Scientist: The target is small ribosomal subunit protein uS4 from Methanocorpusculum labreanum.

Target sequence: MGYPGKNTKQYSSPKRRFEKSRIESERVLAITYGLRNKREIWRATEVLRKHRSGAREVLAMTSSIGEAPKTIARRDELVGTLQRYGLLGPDAAMDNILSLKVEDILERRLQTIVYRKGLARSPKQARQLITHGHIAINGQRVSVPSYMVSIAEEAGIMYYATSSLGDEANGERQRIMNQRA

Starting minibinder: DEEEELEELLAKTIMQNLLRTPVERRSPRLIRRRHEDAIEVLREHFPDRIVRRAAARVLAAIEAQ

Modelled complex:
Amino acid sequence: MGYPGKNTKQYSSPKRRFEKSRIESERVLAITYGLRNKREIWRATEVLRKHRSGAREVLAMTSSIGEAPKTIARRDELVGTLQRYGLLGPDAAMDNILSLKVEDILERRLQTIVYRKGLARSPKQARQLITHGHIAINGQRVSVPSYMVSIAEEAGIMYYATSSLGDEANGERQRIMNQRA
Amino acid sequence: DEEEELEELLAKTIMQNLLRTPVERRSPRLIRRRHEDAIEVLREHFPDRIVRRAAARVLAAIEAQ
């Protein structure tokens, strides 16, 4: 039960406005990427947090012991991993890691890439196609929508060999092609 | 108000989608495709008028640069 005169604090409460904005932001993000729930966003955010934390660790080592072989090794490992997964360009610096957003992580999901390549009408359909075994990477079926796709694997993403969607005469394949044209 | 907050949020989302265009160069054709992709997904879940206003704001902001 509220107290008289306390209502004005609710108008000014940053915590309530911040929480409401975050809830709606997460809802929009989940819709955009065809995610099942907020936990998929939270998992991607945790991946991002770990990468950013690794970058801060390397920067701290650089400040402490300089460009020692150990510091360089840690930097090259981190940068190389992110470049392999398409999160950094070939000429990126450590500061680029700190500029990453959760969307960058979500763009590397197999679900997202299947949609971007035009194999599905929507991110939601992309998820369904993957879970039902219609998508392969280099000939091997992958049924995990959250699979993180490396740059090397991108060109190998296609319909699985025995999927009916591999046949251009298939009705659903035709609908996909028409919408994604 | 709530409509303006939603419009701003959708515009931010659409803009972020465009800024995260893959490694390829950002051609006008690719930008248009990603813009259309975002609109298509969002229209299924949000009022069309708000999505259209958000999309127009994003396009205007990009063209001003």

Every structure and effect described here is predicted, not measured.

What does V to R at binder position 41 do?

Colleague: V41, in helix 2, rests against target I31, T32 and P123. The candidate is expected to be a far weaker binder. It has no reliable pose, perhaps because a long, charged side chain fits this largely nonpolar patch poorly in this design.

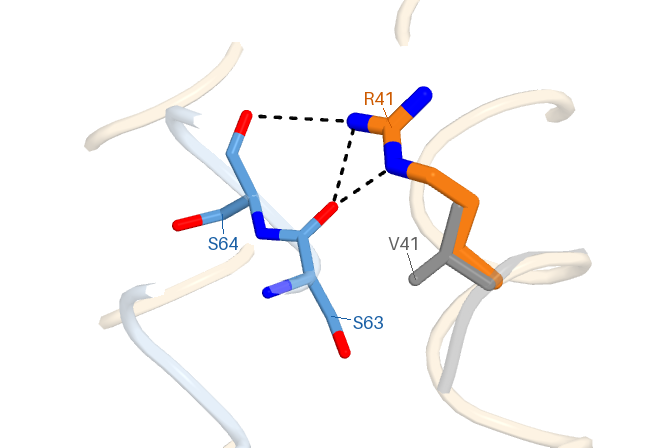
V to R at position 41 near target S63 and S64, old binder overlaid on the new pose, with the old side chain gray, the new orange and target residues blue. The close-ups each come from a single predicted structure, whose polar contacts are dashed; only those that persist from model to model count as bonds in the text.

Scientist: What about H to F at position 45 with F to V at 46?

Colleague: Both touch target I31, and F46 also covers target R27 and V28. A much weaker binder is expected, again without a dependable pose. Losing the ring at 46 may matter, but neither mutation is isolated.

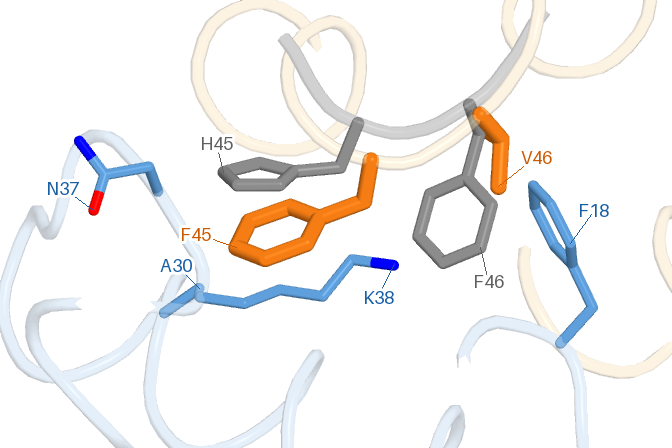
H to F at 45 and F to V at 46, overlaid on the new pose near target F18, A30, N37 and K38.

Scientist: And E to D at position 2 with R to K at 20?

Colleague: These helix 1 residues form salt bridges with target K20 and D104, respectively. This is expected to be a weaker binder. Both bridges survive, so the contacts don't explain it.

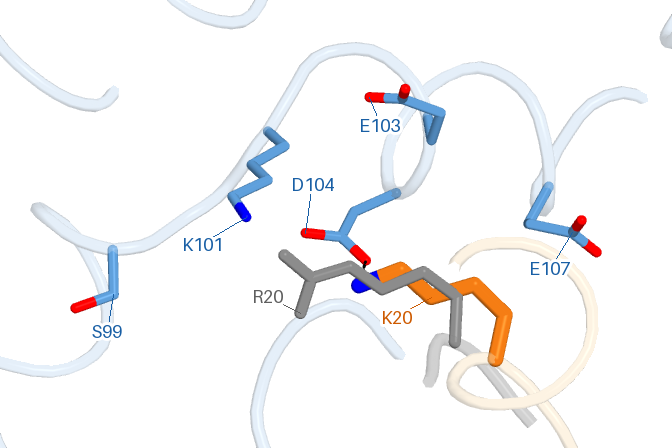
R to K at 20, with target E103, D104 and E107.

Scientist: Q to E at position 16, L to Q at 30 and D to N at 37?

Colleague: Q16 grazes target K101 and E103, L30 has no lasting contact, and D37 touches target Y115 and pairs with R116 and R180. The prediction is a weaker binder. E16 pairs with target K101 but approaches negative E103, while N37 loses both salt bridges. Either could contribute.

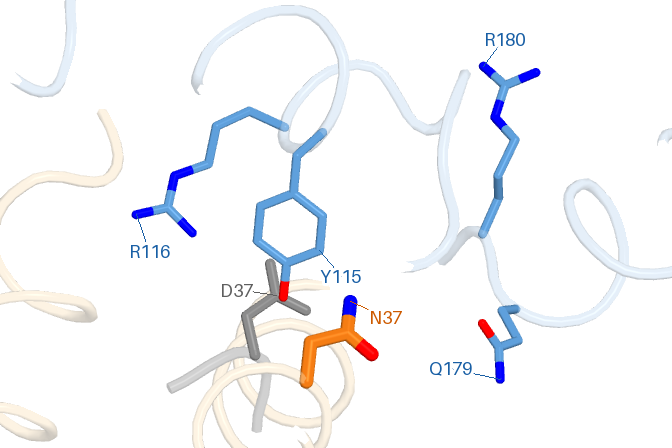
D to N at 37, with target Y115, R116 and R180.

Scientist: R to A at position 34 alone?

Colleague: R34 pairs with target E107 and lies against the like-charged R116. The candidate is expected to bind more weakly. Alanine makes no stable contact and the pose moves, suggesting that arginine helps position the starting design.

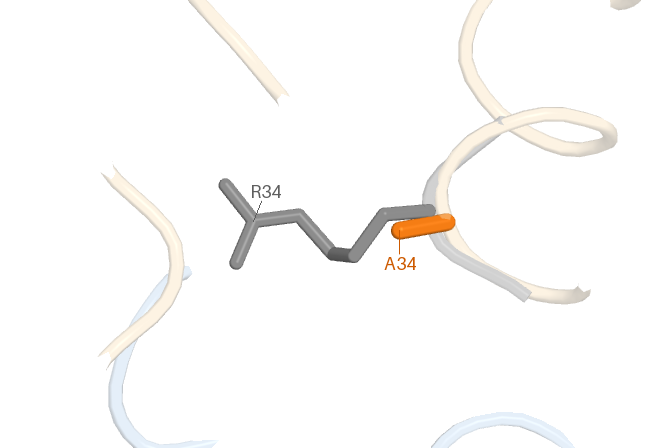
R to A at 34, with the old binder overlaid on the new pose.

Scientist: N to F at position 17, R to F at 25 and L to Q at 30?

Colleague: N17 only brushes target Y33, E107 and R116; the others have no regular partners. This is expected to be a stronger binder and becomes the baseline. In a shifted pose, F17 packs against target T32, Y33, Y115 and R116, loop residue F25 meets target K117 and R180, and Q30 hydrogen-bonds to that arginine's backbone. The rings probably bury more surface, including the hydrocarbon stems of charged residues, though no mutation earns sole credit.

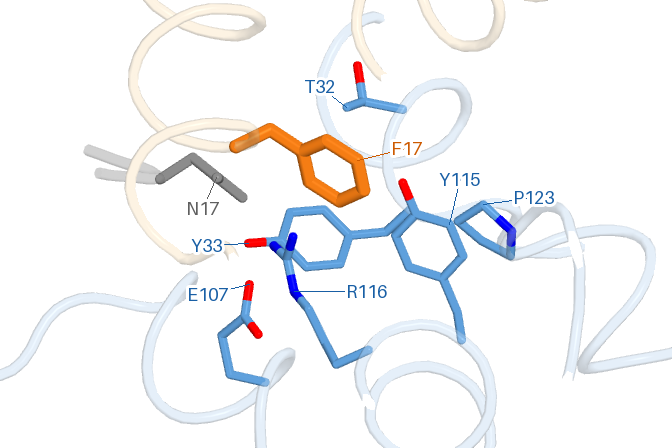
N to F at 17, with target T32, Y33, Y115 and R116.

Scientist: From there, R to L at position 34 and H to Y at 45?

Colleague: R34 now hydrogen-bonds to target Y115; H45 touches target I31 and makes a backbone hydrogen bond with R27. A weaker binder is expected. Y45 retains those contacts, while L34 trades its hydrogen bond for packing, possibly a poor exchange, although the larger ring at 45 could also matter.

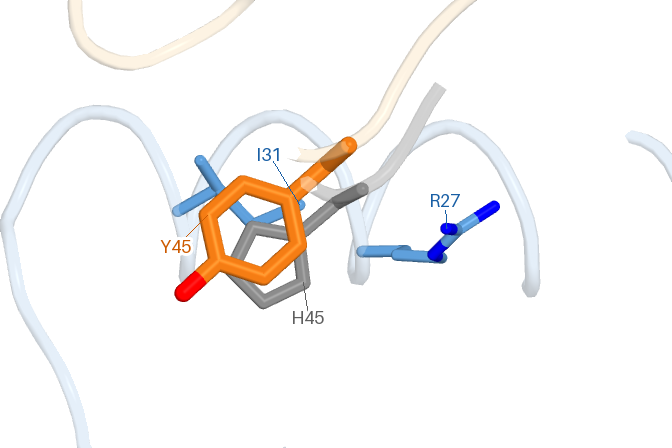
H to Y at 45, with target R27 and I31.

Scientist: R to I at position 20 with Q to A at 30?

Colleague: R20 bridges to target D104 and lies along E103 and E107; Q30 bonds to the target's R180 backbone. The prediction is probably a weaker binder. The pose changes, I20 keeps only target E107, and A30 disengages, so lost polar contacts are a plausible cause.

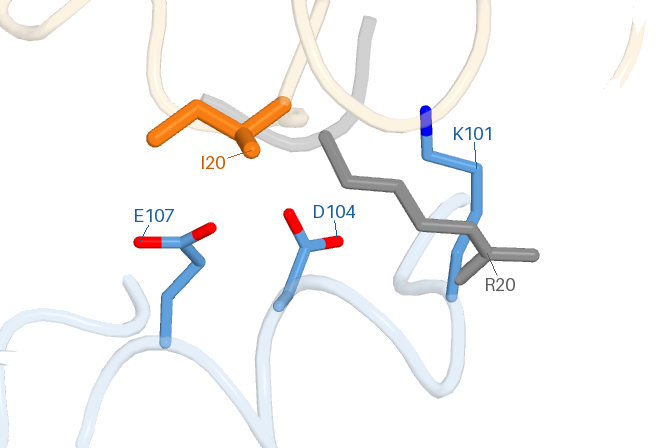
R to I at 20, overlaid on the new pose near target K101, D104 and E107.

Scientist: R to Q at position 34 with D to N at 37?

Colleague: They hydrogen-bond to target Y115 and Q179, respectively. The pair is expected to give a stronger binder and is carried forward. Q34 skims target Y115, R116 and R180, and N37 meets target S122. Neither old residue still had its original salt bridges, which may make neutral replacements affordable, but the gain itself is unexplained.

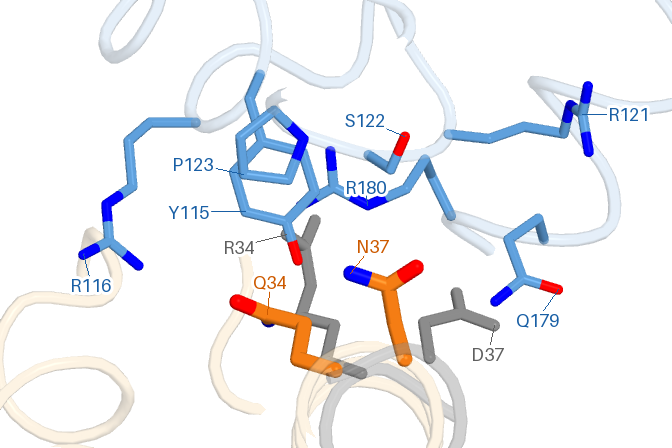
R to Q at 34 and D to N at 37, with target Y115, R116, S122 and R180.

Scientist: H to Y at position 45 and F to Y at 46?

Colleague: Both contact target R27 and I31, and F46 also reaches V28. This is expected to be a far weaker binder, with no trustworthy pose. A hydroxyl at 46 may suit that nonpolar surface badly, or the two tyrosines may crowd it.

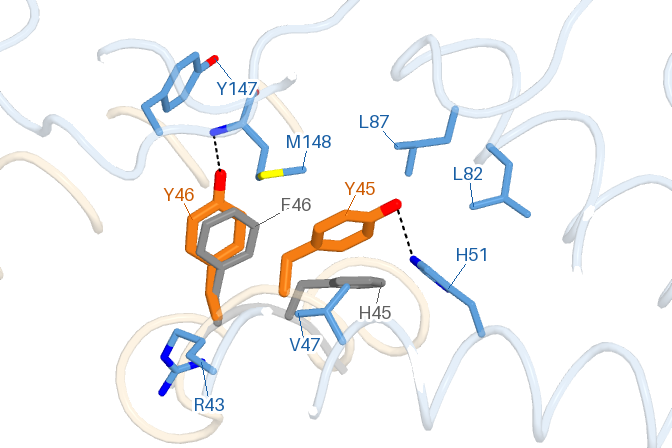
H to Y at 45 and F to Y at 46, overlaid on the new pose near target R43, V47 and Y147.

Scientist: L to I at position 10 with V to R at 41?

Colleague: L10 sits on target V28, and V41 on target I31. Expected binding is about unchanged, so the baseline stays. I10 keeps its contact, while R41 hydrogen-bonds to the target backbone at I31 and T32 and touches P123. Tolerance of arginine apparently depends on the surrounding design.

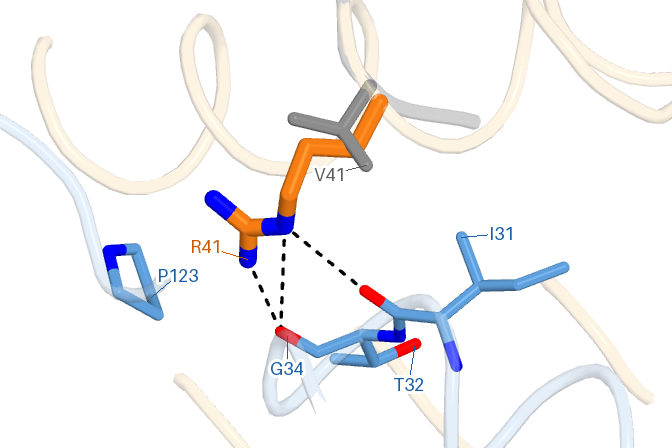
V to R at 41, with target I31, T32 and P123.

Scientist: Q to F at position 30?

Colleague: Q30 bonds to the target's R180 backbone and touches A181. This is predicted to be a weaker binder, with some doubt. F30 leans on target R116 instead, which may not repay the lost hydrogen bond.

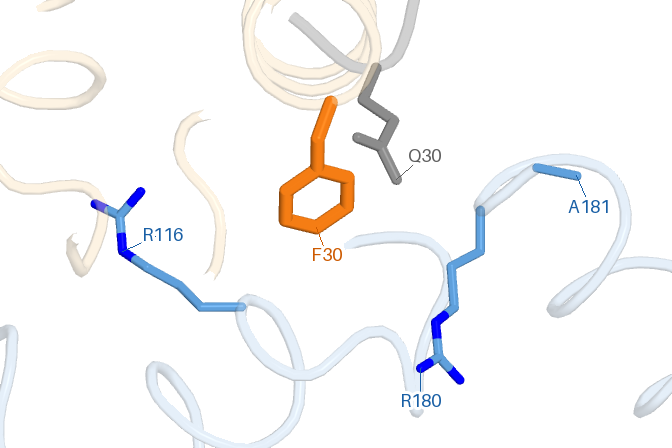
Q to F at 30, with target R116, R180 and A181.

Scientist: L to S at position 9?

Colleague: L9, in helix 1, lies against target E24, S25 and V28. A slightly stronger binder is expected, and it becomes the baseline. S9 hydrogen-bonds to target S25, and binder F17 gains target P123. A polar side chain may better match this partly polar spot.

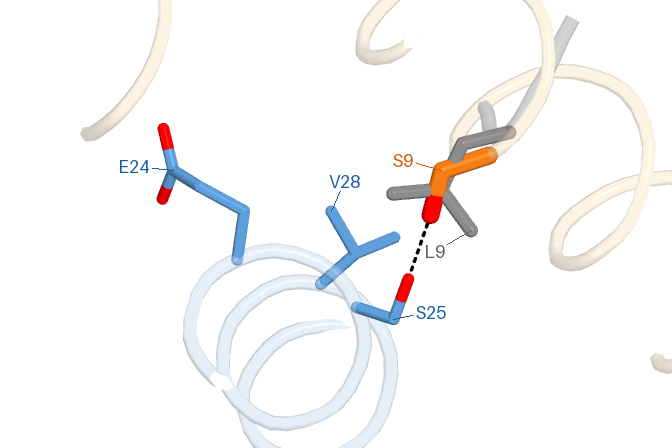
L to S at 9, with target E24, S25 and V28.

Scientist: V to R at position 41, D to E at 48 and A to G at 55?

Colleague: V41 touches target I31; the other two, in helix 3, make no sustained contact. The candidate is expected to be a weaker binder. R41 again bonds to the target backbone, and the others remain unengaged. Glycine might destabilize its helix, but its effect isn't separable.

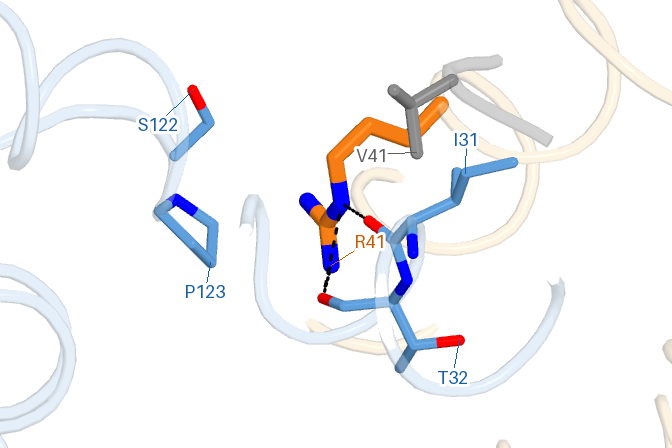
V to R at 41, with target I31, T32, S122 and P123.

Scientist: S to E at position 9, V to L at 23 and Q to A at 34?

Colleague: S9 bonds to target S25, loop residue V23 has no regular partner, and Q34 grazes target Y115, R116 and R180. A comparable binder is expected, leaving the baseline in place. E9 preserves the hydrogen bond, L23 stays unengaged and A34 brushes target Y115. Position 34 seemingly contributes little direct contact now.

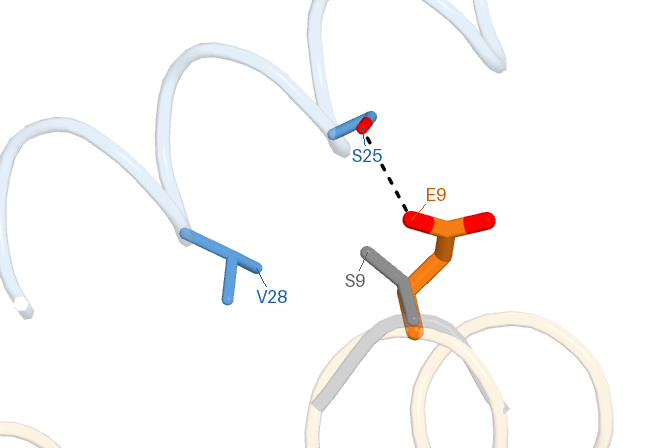
S to E at 9, with target S25 and V28.

Scientist: N to Y at position 37, L to Y at 42 and F to M at 46?

Colleague: N37 lightly touches target R121, S122 and P123, L42 meets target I31, and F46 covers target R27, V28 and I31. A much weaker binder is expected. Both tyrosines add contacts, but M46 loses target I31, and helix 1 loses contacts with target S25, V28 and L29. The added bulk may unseat that helix.

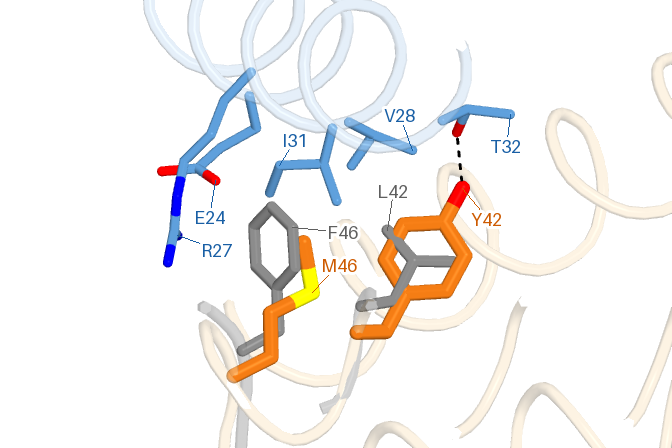
L to Y at 42 and F to M at 46, with target R27, V28, I31 and T32.

Scientist: F to I at position 17, R to N at 20 and P to Y at 22?

Colleague: F17 nestles among target T32, Y33, Y115, R116 and P123, R20 pairs with target D104, and P22 touches target R116. This is expected to be a far weaker binder. The pose moves: I17 makes only glancing contacts, N20 hydrogen-bonds to target D104, and Y22 meets target G86 and I151. Losing both aromatic packing and the salt bridge likely contributes.

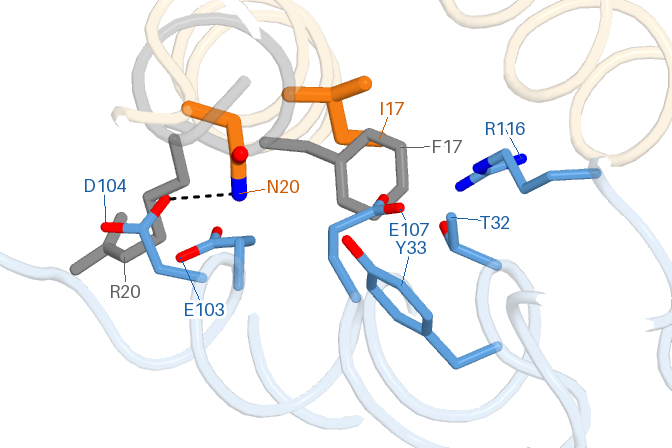
F to I at 17 and R to N at 20, overlaid on the new pose near target Y33, D104 and R116.

Scientist: Which design is best overall?

Colleague: The one carrying S9, F17, F25, Q30, Q34 and N37. It has a confidently modelled interface and is expected to be a far stronger binder than the start.

Final sequence: DEEEELEESLAKTIMQFLLRTPVEFRSPRQIRRQHENAIEVLREHFPDRIVRRAAARVLAAIEAQ

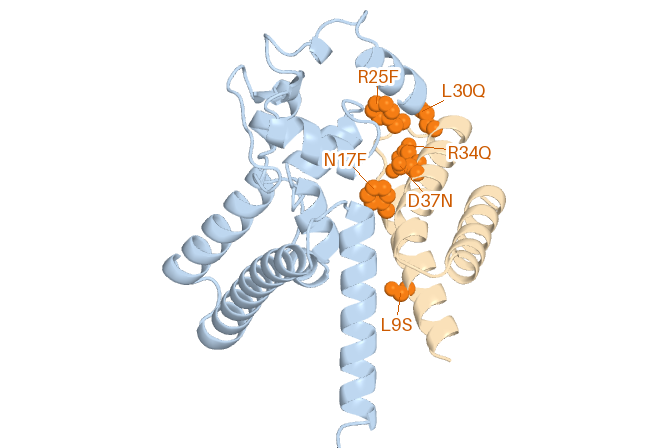
The final complex, target pale blue and binder pale orange, with side chains that differ from the start as orange spheres.

Scientist: What does this target want from a binder?

Colleague: The predictions favor packing over target V28 and I31, supplied by binder L10, T13, V41, L42, H45 and F46. They favor aromatic rings at 17, beside target Y33 and Y115, and at 25, against target K117, although those arrived together. Around these, they prefer arginine at 20 facing the acidic patch at target D104, hydrogen-bonding side chains at 9 and probably 30, and neutral residues at 34 and 37 once the rings are present.

They discourage replacing F46, enlarging H45, or putting tyrosines at 37 and 42, all judged from combined mutations. Arginine at 41 is at best tolerated, so valine is the safer predicted choice.